# Exploring a minibinder interface with nicotinamidase

The target is nicotinamidase from Actinomycetes.

Target sequence: MNSPKTALVIVDVQNDFCPGGTLATGRGDDVARKIGGHQSARGADYAHIVATQDWHIDPGAHFSDHPDFVDSWPVHCVAGSEGAAMHEDVDTGTIEAYFRKGEYTAAYSGFEGAADGVALADWLKERGVEKLDVVGIATDHCVRATALDALDAGFEVRVLTDLCAPVDEARGEAALQELVKAGAQLS

Starting binder sequence: GIEELRDMVEKLKAFVRENGAHDPNTARLRFFTDVAYAHLKRNRDQLSPEERRQLEQVERELDAL

In silico complex, binder last:
Amino acid sequence: MNSPKTALVIVDVQNDFCPGGTLATGRGDDVARKIGGHQSARGADYAHIVATQDWHIDPGAHFSDHPDFVDSWPVHCVAGSEGAAMHEDVDTGTIEAYFRKGEYTAAYSGFEGAADGVALADWLKERGVEKLDVVGIATDHCVRATALDALDAGFEVRVLTDLCAPVDEARGEAALQELVKAGAQLS
Amino acid sequence: GIEELRDMVEKLKAFVRENGAHDPNTARLRFFTDVAYAHLKRNRDQLSPEERRQLEQVERELDAL
């Protein structure tokens, strides 16, 4: 095709980040449902649909029931657990690859993730992707970090704001303004 | 609760001062702190007046970081 290839990147839409999860966002369920609807309505327009996941196999001594929040943290997104699973409203049937991060160490940006040892940036570039639509959880954290890294990697970036859930609404708005200043587009 | 959130905020301030806001561990601590803050904010009606004042102070401190 002569048109630039666009990929959809679904960031961390996992049960532990949604209502009822250990690190719940307020609008996680709503955004997961809207992402599923977007996949249904527009999924065929993307060259690729991928997801990132927090995916902790053995982060060492960092999980604790009594975390000090310096060297240890609450248990979340344990590999293979219900908490790490994608929200049920996300259409996993159209997701081509999962870029998992935090398997044995702490990780934050989706660009720290890998699928079968291939980093997200390399995977996308190998497939000729030039533009990213970024959605997911949380606007003010992993989405922000992923979008900034995508810009640094040379992608055109659009954040679909109605398909992003923040931890805090005000900080989410500030994060979106920061992304615009860095060169991202908002939709 | 609010006491744990206050402890987290003090640790976060130290991390920002010593390692910078972009340090991966600082960013992760900020995430857990923001989640704890948002939880108490959503449940504000269950807090005492003193706890509500403490939560408002936390908000200002987080906004300043």

All structures and binding effects here are computed estimates that only experiments could confirm.

## 1. Glu4Arg + Phe15Arg

What do two new arginines in the binder's first helix do?

Result: Predicted binding is about unchanged, so the starting design remains the reference, the best design so far. Phe15 rests against target Val70, which Arg15 only grazes. Glu4 brushes target Phe69, while Arg4 finds no lasting partner. The aromatic contact at position 15 appears dispensable.

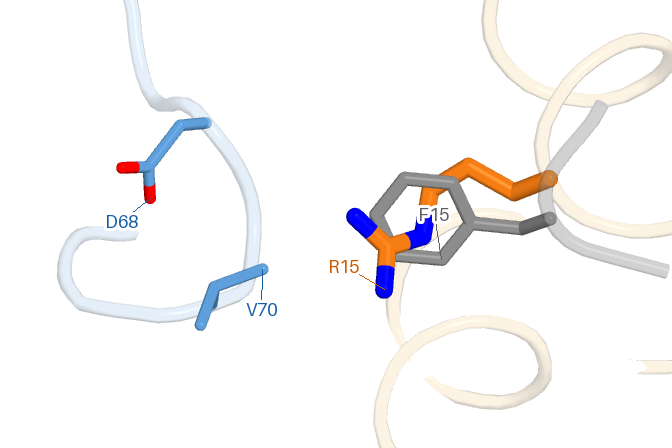
Phe15Arg near target Asp68 and Val70, with the old side chain gray, the new one orange and target residues blue. In every panel, a dashed line is a polar contact in that particular model; the text counts only contacts that most of the models share.

## 2. Lys11Arg + Val35Trp + Glu59Asn

How does a mutant with one replacement in each helix fare?

Result: It is predicted to strengthen binding and becomes the reference. Trp35 keeps valine's contact with target Leu23 and trades target Val167 for a hydrogen bond to the Ala24 backbone. Asn59 hydrogen-bonds to target Arg171, which Glu59 hardly reaches. Arg11 stays on target Val70 but loses lysine's bond to the Asp68 backbone. The new bonds may outweigh that loss.

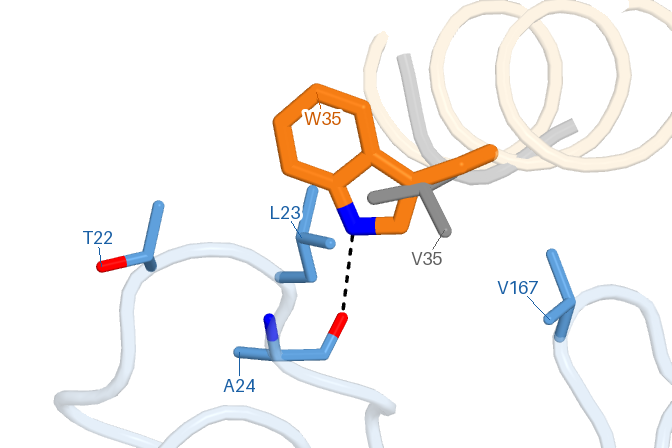
Val35Trp beside target Thr22, Leu23, Ala24 and Val167.

## 3. Glu4Arg + Arg11Lys + Asp63Trp

What if lysine returns and an acid near each end of the binder is replaced?

Result: The mutant scores above the reference and takes its place. Trp63 exchanges a salt bridge with target Arg171 for broader packing along the target helix bearing Ala170, Arg171 and Ala174, a plausible fit for a large, flat ring. Arg4 now reaches target Phe69 and the Pro67 backbone, while Lys11 still meets target Val70. Either end could supply the gain.

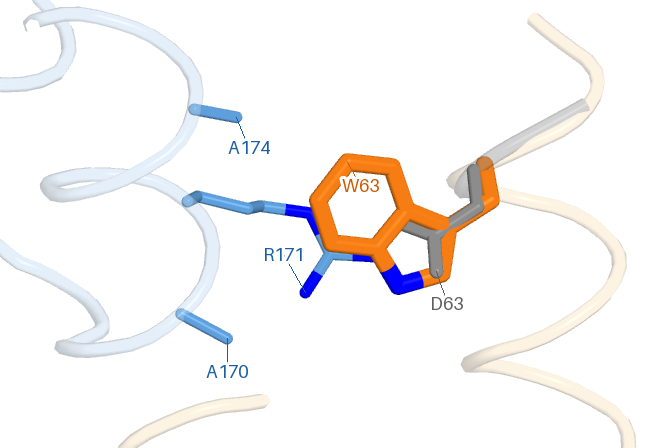
Asp63Trp with target Ala170, Arg171 and Ala174.

## 4. Phe31Tyr + Phe32Trp

What happens when two neighboring rings in the second helix grow?

Result: The pair is predicted to weaken binding greatly and is dropped. In the reference, Phe31 nestles among target Phe17, Leu23, His141 and Val167, and Phe32 among target Leu23, Phe69, Trp73 and Pro74. Extra bulk and polar groups may fit these largely nonpolar surroundings poorly, but the mutant cannot be placed reliably enough to tell.

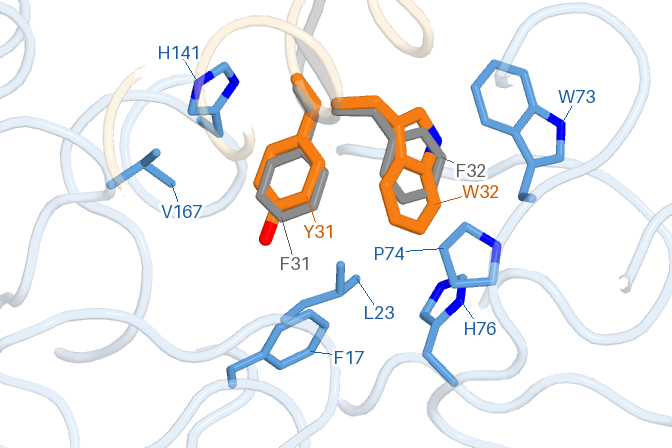
Phe31Tyr + Phe32Trp amid target residues including Phe17, Leu23, Trp73 and His141.

## 5. Arg4Glu + Leu62Tyr

How does restoring Glu4 combine with a tyrosine in the third helix?

Result: This mutant scores far below the reference, which stays. Its binding geometry is uncertain. Glutamate cannot donate Arg4's hydrogen bond to the target Pro67 backbone, and tyrosine may be too bulky where Leu62 meets target Arg171. Earlier references tolerate Glu4, which casts some suspicion on tyrosine.

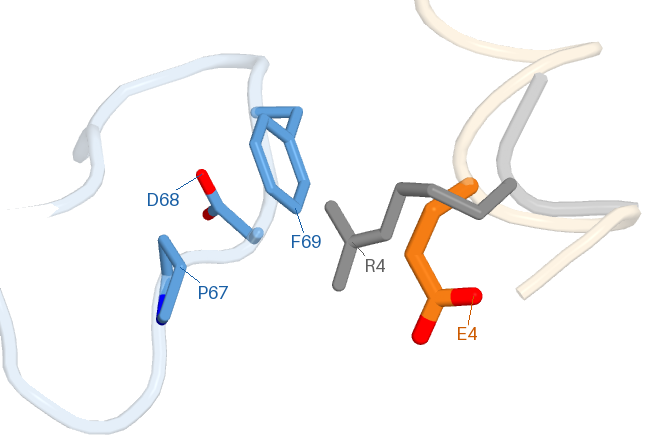
Arg4Glu near target Pro67, Asp68 and Phe69.

## 6. Lys11Ile + Leu29Tyr + Ala38Ser

What comes of removing a charge from the first helix and adding hydroxyls to the second?

Result: The combination is predicted to be harmful and is not kept. Ile11 still touches target Val70, and position 29 shifts from target Phe69 to Trp73. Ser38 adds a hydrogen bond to the target Val167 backbone but loses alanine's contact with Asp168. Binder Phe15 and Arg28 also lose packing, so the new bond may not repay the combined losses.

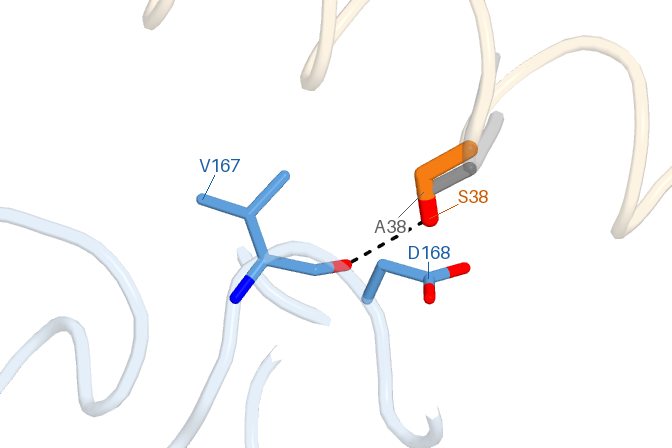
Ala38Ser beside target Val167 and Asp168.

## 7. Arg28Met + Asn59Arg

What if the second helix loses an arginine and the third gains one?

Result: Predicted binding weakens sharply, and the reference stands. Met28 lies against target Trp73 and Ala106 but cannot make arginine's hydrogen bond to the Val70 backbone. Arg59 loses asparagine's bonds to target Arg171, and nearby binder Leu62 and Trp63 lose packing too. Repulsion between the positive side chains is a plausible contributor.

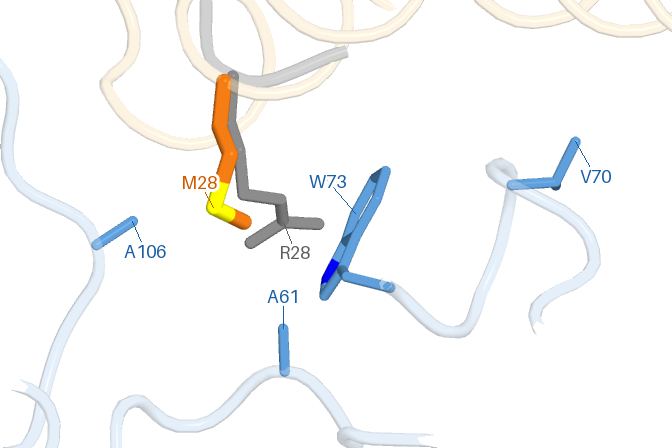
Arg28Met with target Ala61, Val70, Trp73 and Ala106.

## 8. Leu29Ile + Arg30His + Phe31Asn

How does the second helix respond to three consecutive replacements?

Result: They are predicted to be very harmful and are discarded. No dependable bound arrangement emerges. Replacing Arg30 should ease repulsion from target Arg171, but small, polar asparagine is unlikely to fill Phe31's hydrophobic site. Isoleucine's different branching could also disturb Leu29's contact with target Phe69.

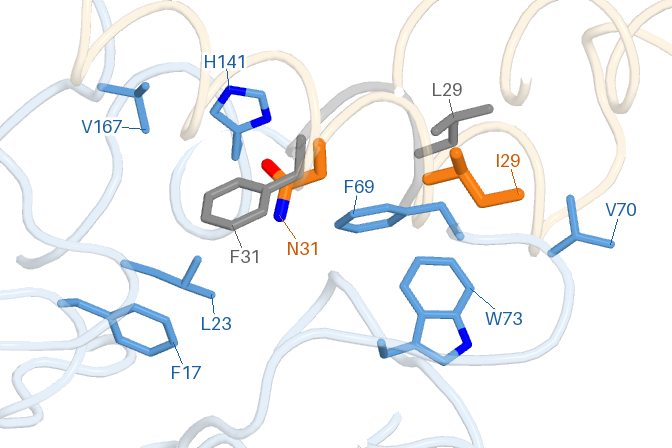
Leu29Ile + Phe31Asn among target residues including Leu23, Phe69, His141 and Val167.

## 9. Pro24Leu + Phe31His + Tyr37Arg

What about histidine at position 31, with replacements on either side along the same helix?

Result: The mutant scores far below the reference and is set aside. Its placement is unreliable. In the reference, Pro24 only skims target Ala106, and Tyr37 target Asp168 and Arg171. Losing the well-packed Phe31 to a smaller, more polar ring is thus a likely cause, though it is not tested alone.

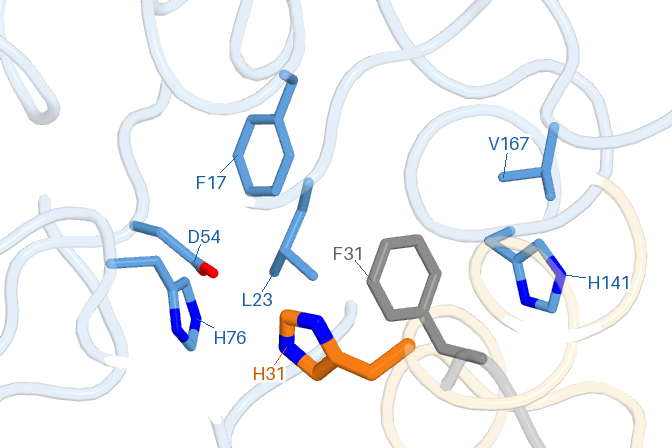
Phe31His, laid onto the earlier design's pose, with target residues including Phe17, Leu23, Asp54 and His141.

## 10. Arg4Met + Trp35Val + Trp63Asp

What if both tryptophans revert while position 4 becomes methionine?

Result: The set is predicted to be harmless but no better, so the reference is retained. Val35 gives up the bond to target Ala24 and regains Val167, while Asp63 swaps broad packing for its salt bridge with target Arg171. Met4 keeps target Phe69 without bonding to Pro67. Gains and losses may roughly cancel.

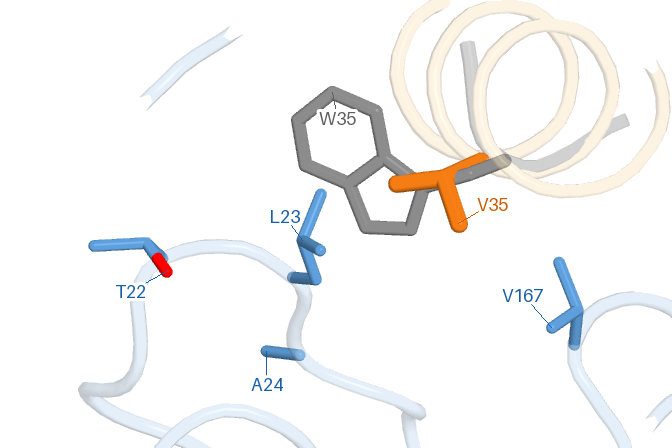
Trp35Val beside target Thr22, Leu23, Ala24 and Val167.

## 11. Ala27Lys + Trp63Asp

How does Asp63 fare alongside a lysine in the second helix?

Result: This pairing is predicted to weaken binding severely and is rejected. The model gives no trustworthy complex. Asp63 lacks the ring that covers target Ala170, Arg171 and Ala174, yet the previous mutant tolerates it. Lysine may therefore be the larger problem, crowding the spot where little Ala27 meets target Tyr108.

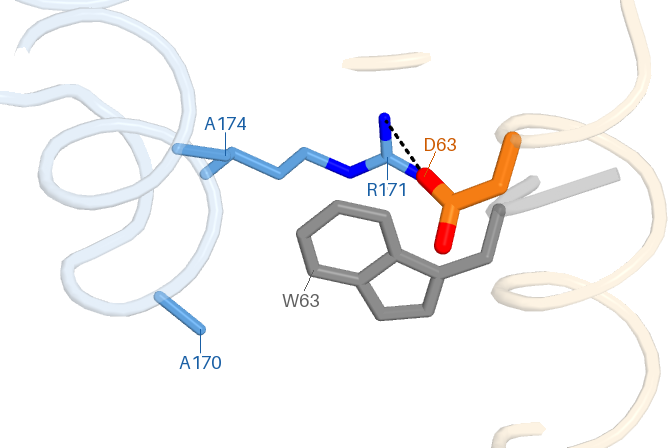
Trp63Asp with target Ala170, Arg171 and Ala174.

## 12. Arg28Val + Phe32Val + Leu62Phe

What follows from two valines in the second helix and a phenylalanine in the third?

Result: The mutant scores far below the reference, which carries on. Its contacts cannot be assigned with confidence. Arg28 and Phe32 both lean on target Trp73 in the reference, and valine, short and less suited to helices, probably replaces neither well. The effect of a ring where Leu62 meets target Arg171 is unresolved.

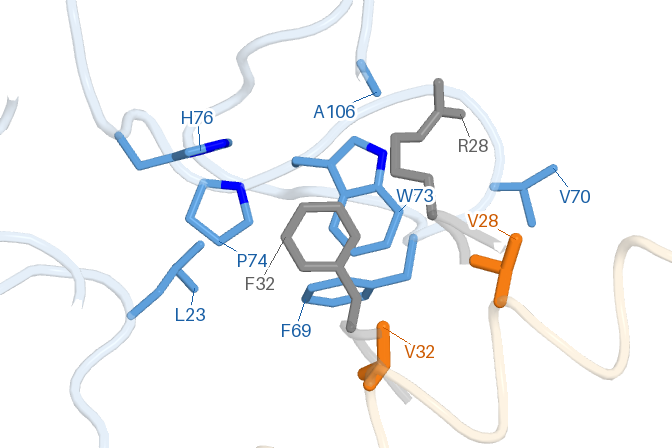
Arg28Val + Phe32Val among target residues including Leu23, Val70, Trp73 and Pro74.

## 13. Phe32Tyr + Arg42Ala

What if the second helix gains a hydroxyl and sheds a long, charged side chain?

Result: The mutant scores about level with the reference and is not adopted. Tyr32 keeps target Leu23 and Trp73, exchanging Phe69 and Pro74 for His76. Ala42 loses only arginine's glancing contacts with target Ala24, Gly26 and Val167. A similarly sized ring seems acceptable at position 32.

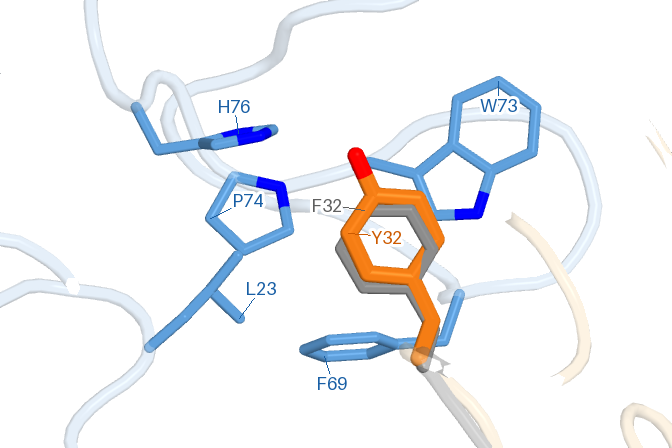
Phe32Tyr with target Leu23, Phe69, Trp73, Pro74 and His76.

## 14. Arg4Met + Leu62Met

What does a methionine near each end of the binder do?

Result: The pair is predicted to be helpful, giving a new reference. Met4 stays on target Phe69 without arginine's bond to Pro67, and Met62, like leucine, rests on target Arg171. Elsewhere, binder Tyr37 settles against target Asp168, and binder Arg30 no longer sits near the like-charged target Arg171. Flexible methionines may ease the fit, but other contacts are lost and no clear explanation emerges.

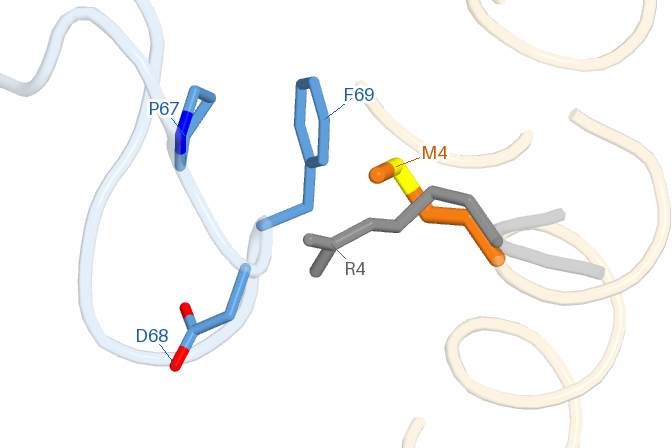
Arg4Met near target Pro67, Asp68 and Phe69.

## 15. His22Gly + Phe32Tyr + Met62Leu

How does Tyr32 fare with a loop glycine and the return of Leu62?

Result: Together they are predicted to weaken binding, so the reference holds. Tyr32 again trades target Phe69 and Pro74 for His76, and position 22 has no stable target partner either way. Leu62 still meets target Arg171, but binder Arg30 is again near that positive charge, and binder Tyr37 leaves target Asp168. Losing methionine or loosening the loop could be responsible.

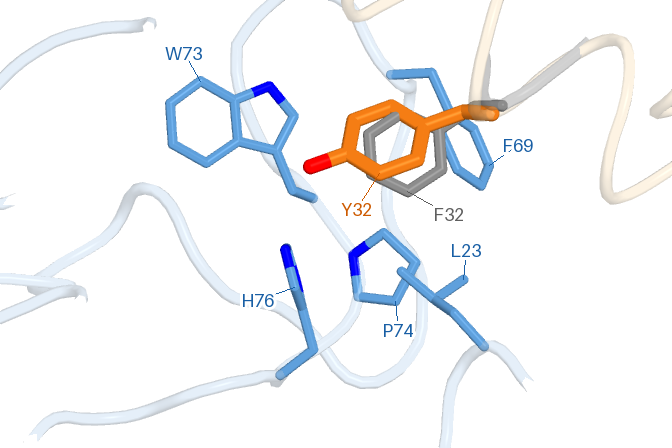
Phe32Tyr amid target Leu23, Phe69, Trp73, Pro74 and His76.

## 16. His39Gln + Asn59Asp

What happens with glutamine in the second helix and aspartate in the third?

Result: The mutant scores above the reference and succeeds it. Asp59 forms a salt bridge and a backbone hydrogen bond with target Arg171, where Asn59 offers only a neutral hydrogen bond. Gln39 just brushes target Ala24, while His39 has no lasting contact. Charge pairing is the likelier source of the gain.

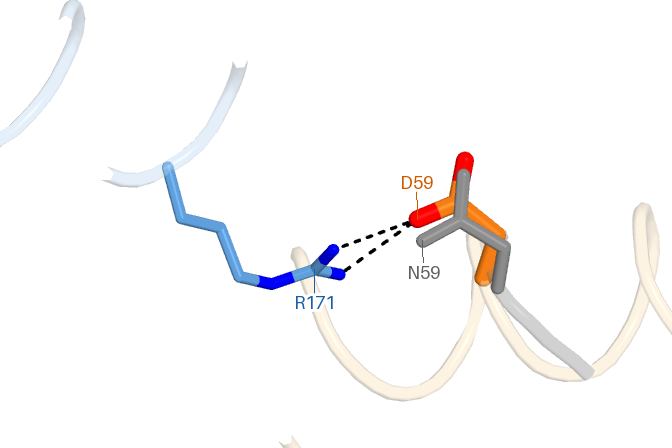
Asn59Asp beside target Arg171.

## 17. Trp35Val + Trp63Asp

What if both tryptophans revert in this reference, with nothing else replaced?

Result: The reversion is predicted to be very harmful and is not kept. Val35 regains target Val167 but loses the Ala24 backbone bond. Asp63 pairs with target Arg171 but leaves Ala170 and Ala174 uncovered. Mutant 10 tolerates the same reversions, so the tryptophans' joint value seems to depend on the surrounding sequence, in a way the contacts do not explain.

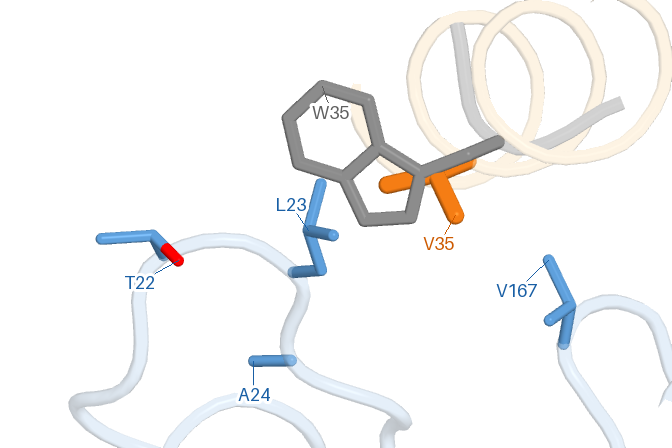
Trp35Val near target Thr22, Leu23, Ala24 and Val167.

## What this target wants from a binder

The best design is mutant 16, which scores far above the start and has a confidently modelled interface. It carries Glu4Met + Val35Trp + His39Gln + Glu59Asp + Leu62Met + Asp63Trp.

Final sequence: GIEMLRDMVEKLKAFVRENGAHDPNTARLRFFTDWAYAQLKRNRDQLSPEERRQLEQVDREMWAL

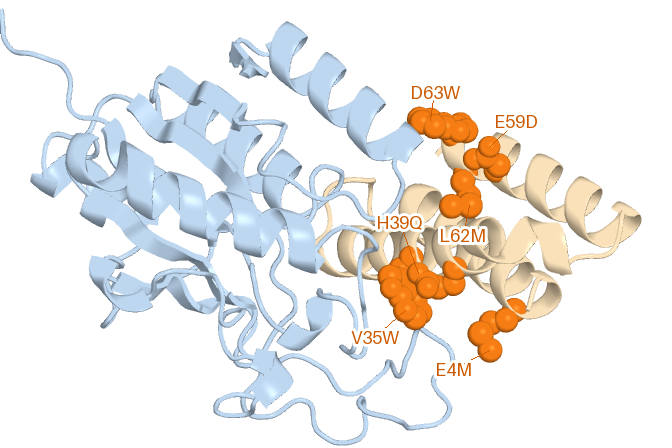
The final complex, with the target pale blue, the binder pale orange and side chains that differ from the start as orange spheres.

The predictions favor an aromatic center on the binder's second helix: Phe31 against target Leu23, His141 and Val167, and Phe32 against target Leu23, Phe69, Trp73 and Pro74. Around it, they favor small alanines at 27 and 38, a long Arg28 beside target Trp73, and Trp35 bonding to the target Ala24 backbone.

On the third helix, the favored arrangement surrounds target Arg171 with a short acid at 59, a flexible nonpolar side chain at 62 and a broad ring at 63. On the first, Met4 and Met8 cover target Phe69.

The predictions argue against replacing Phe31 with more polar residues, putting valine or tryptophan at 32, placing positive charges at 27 or 59, and adding aromatic rings at 62. Every mutant combines replacements, so each single-position preference remains an inference.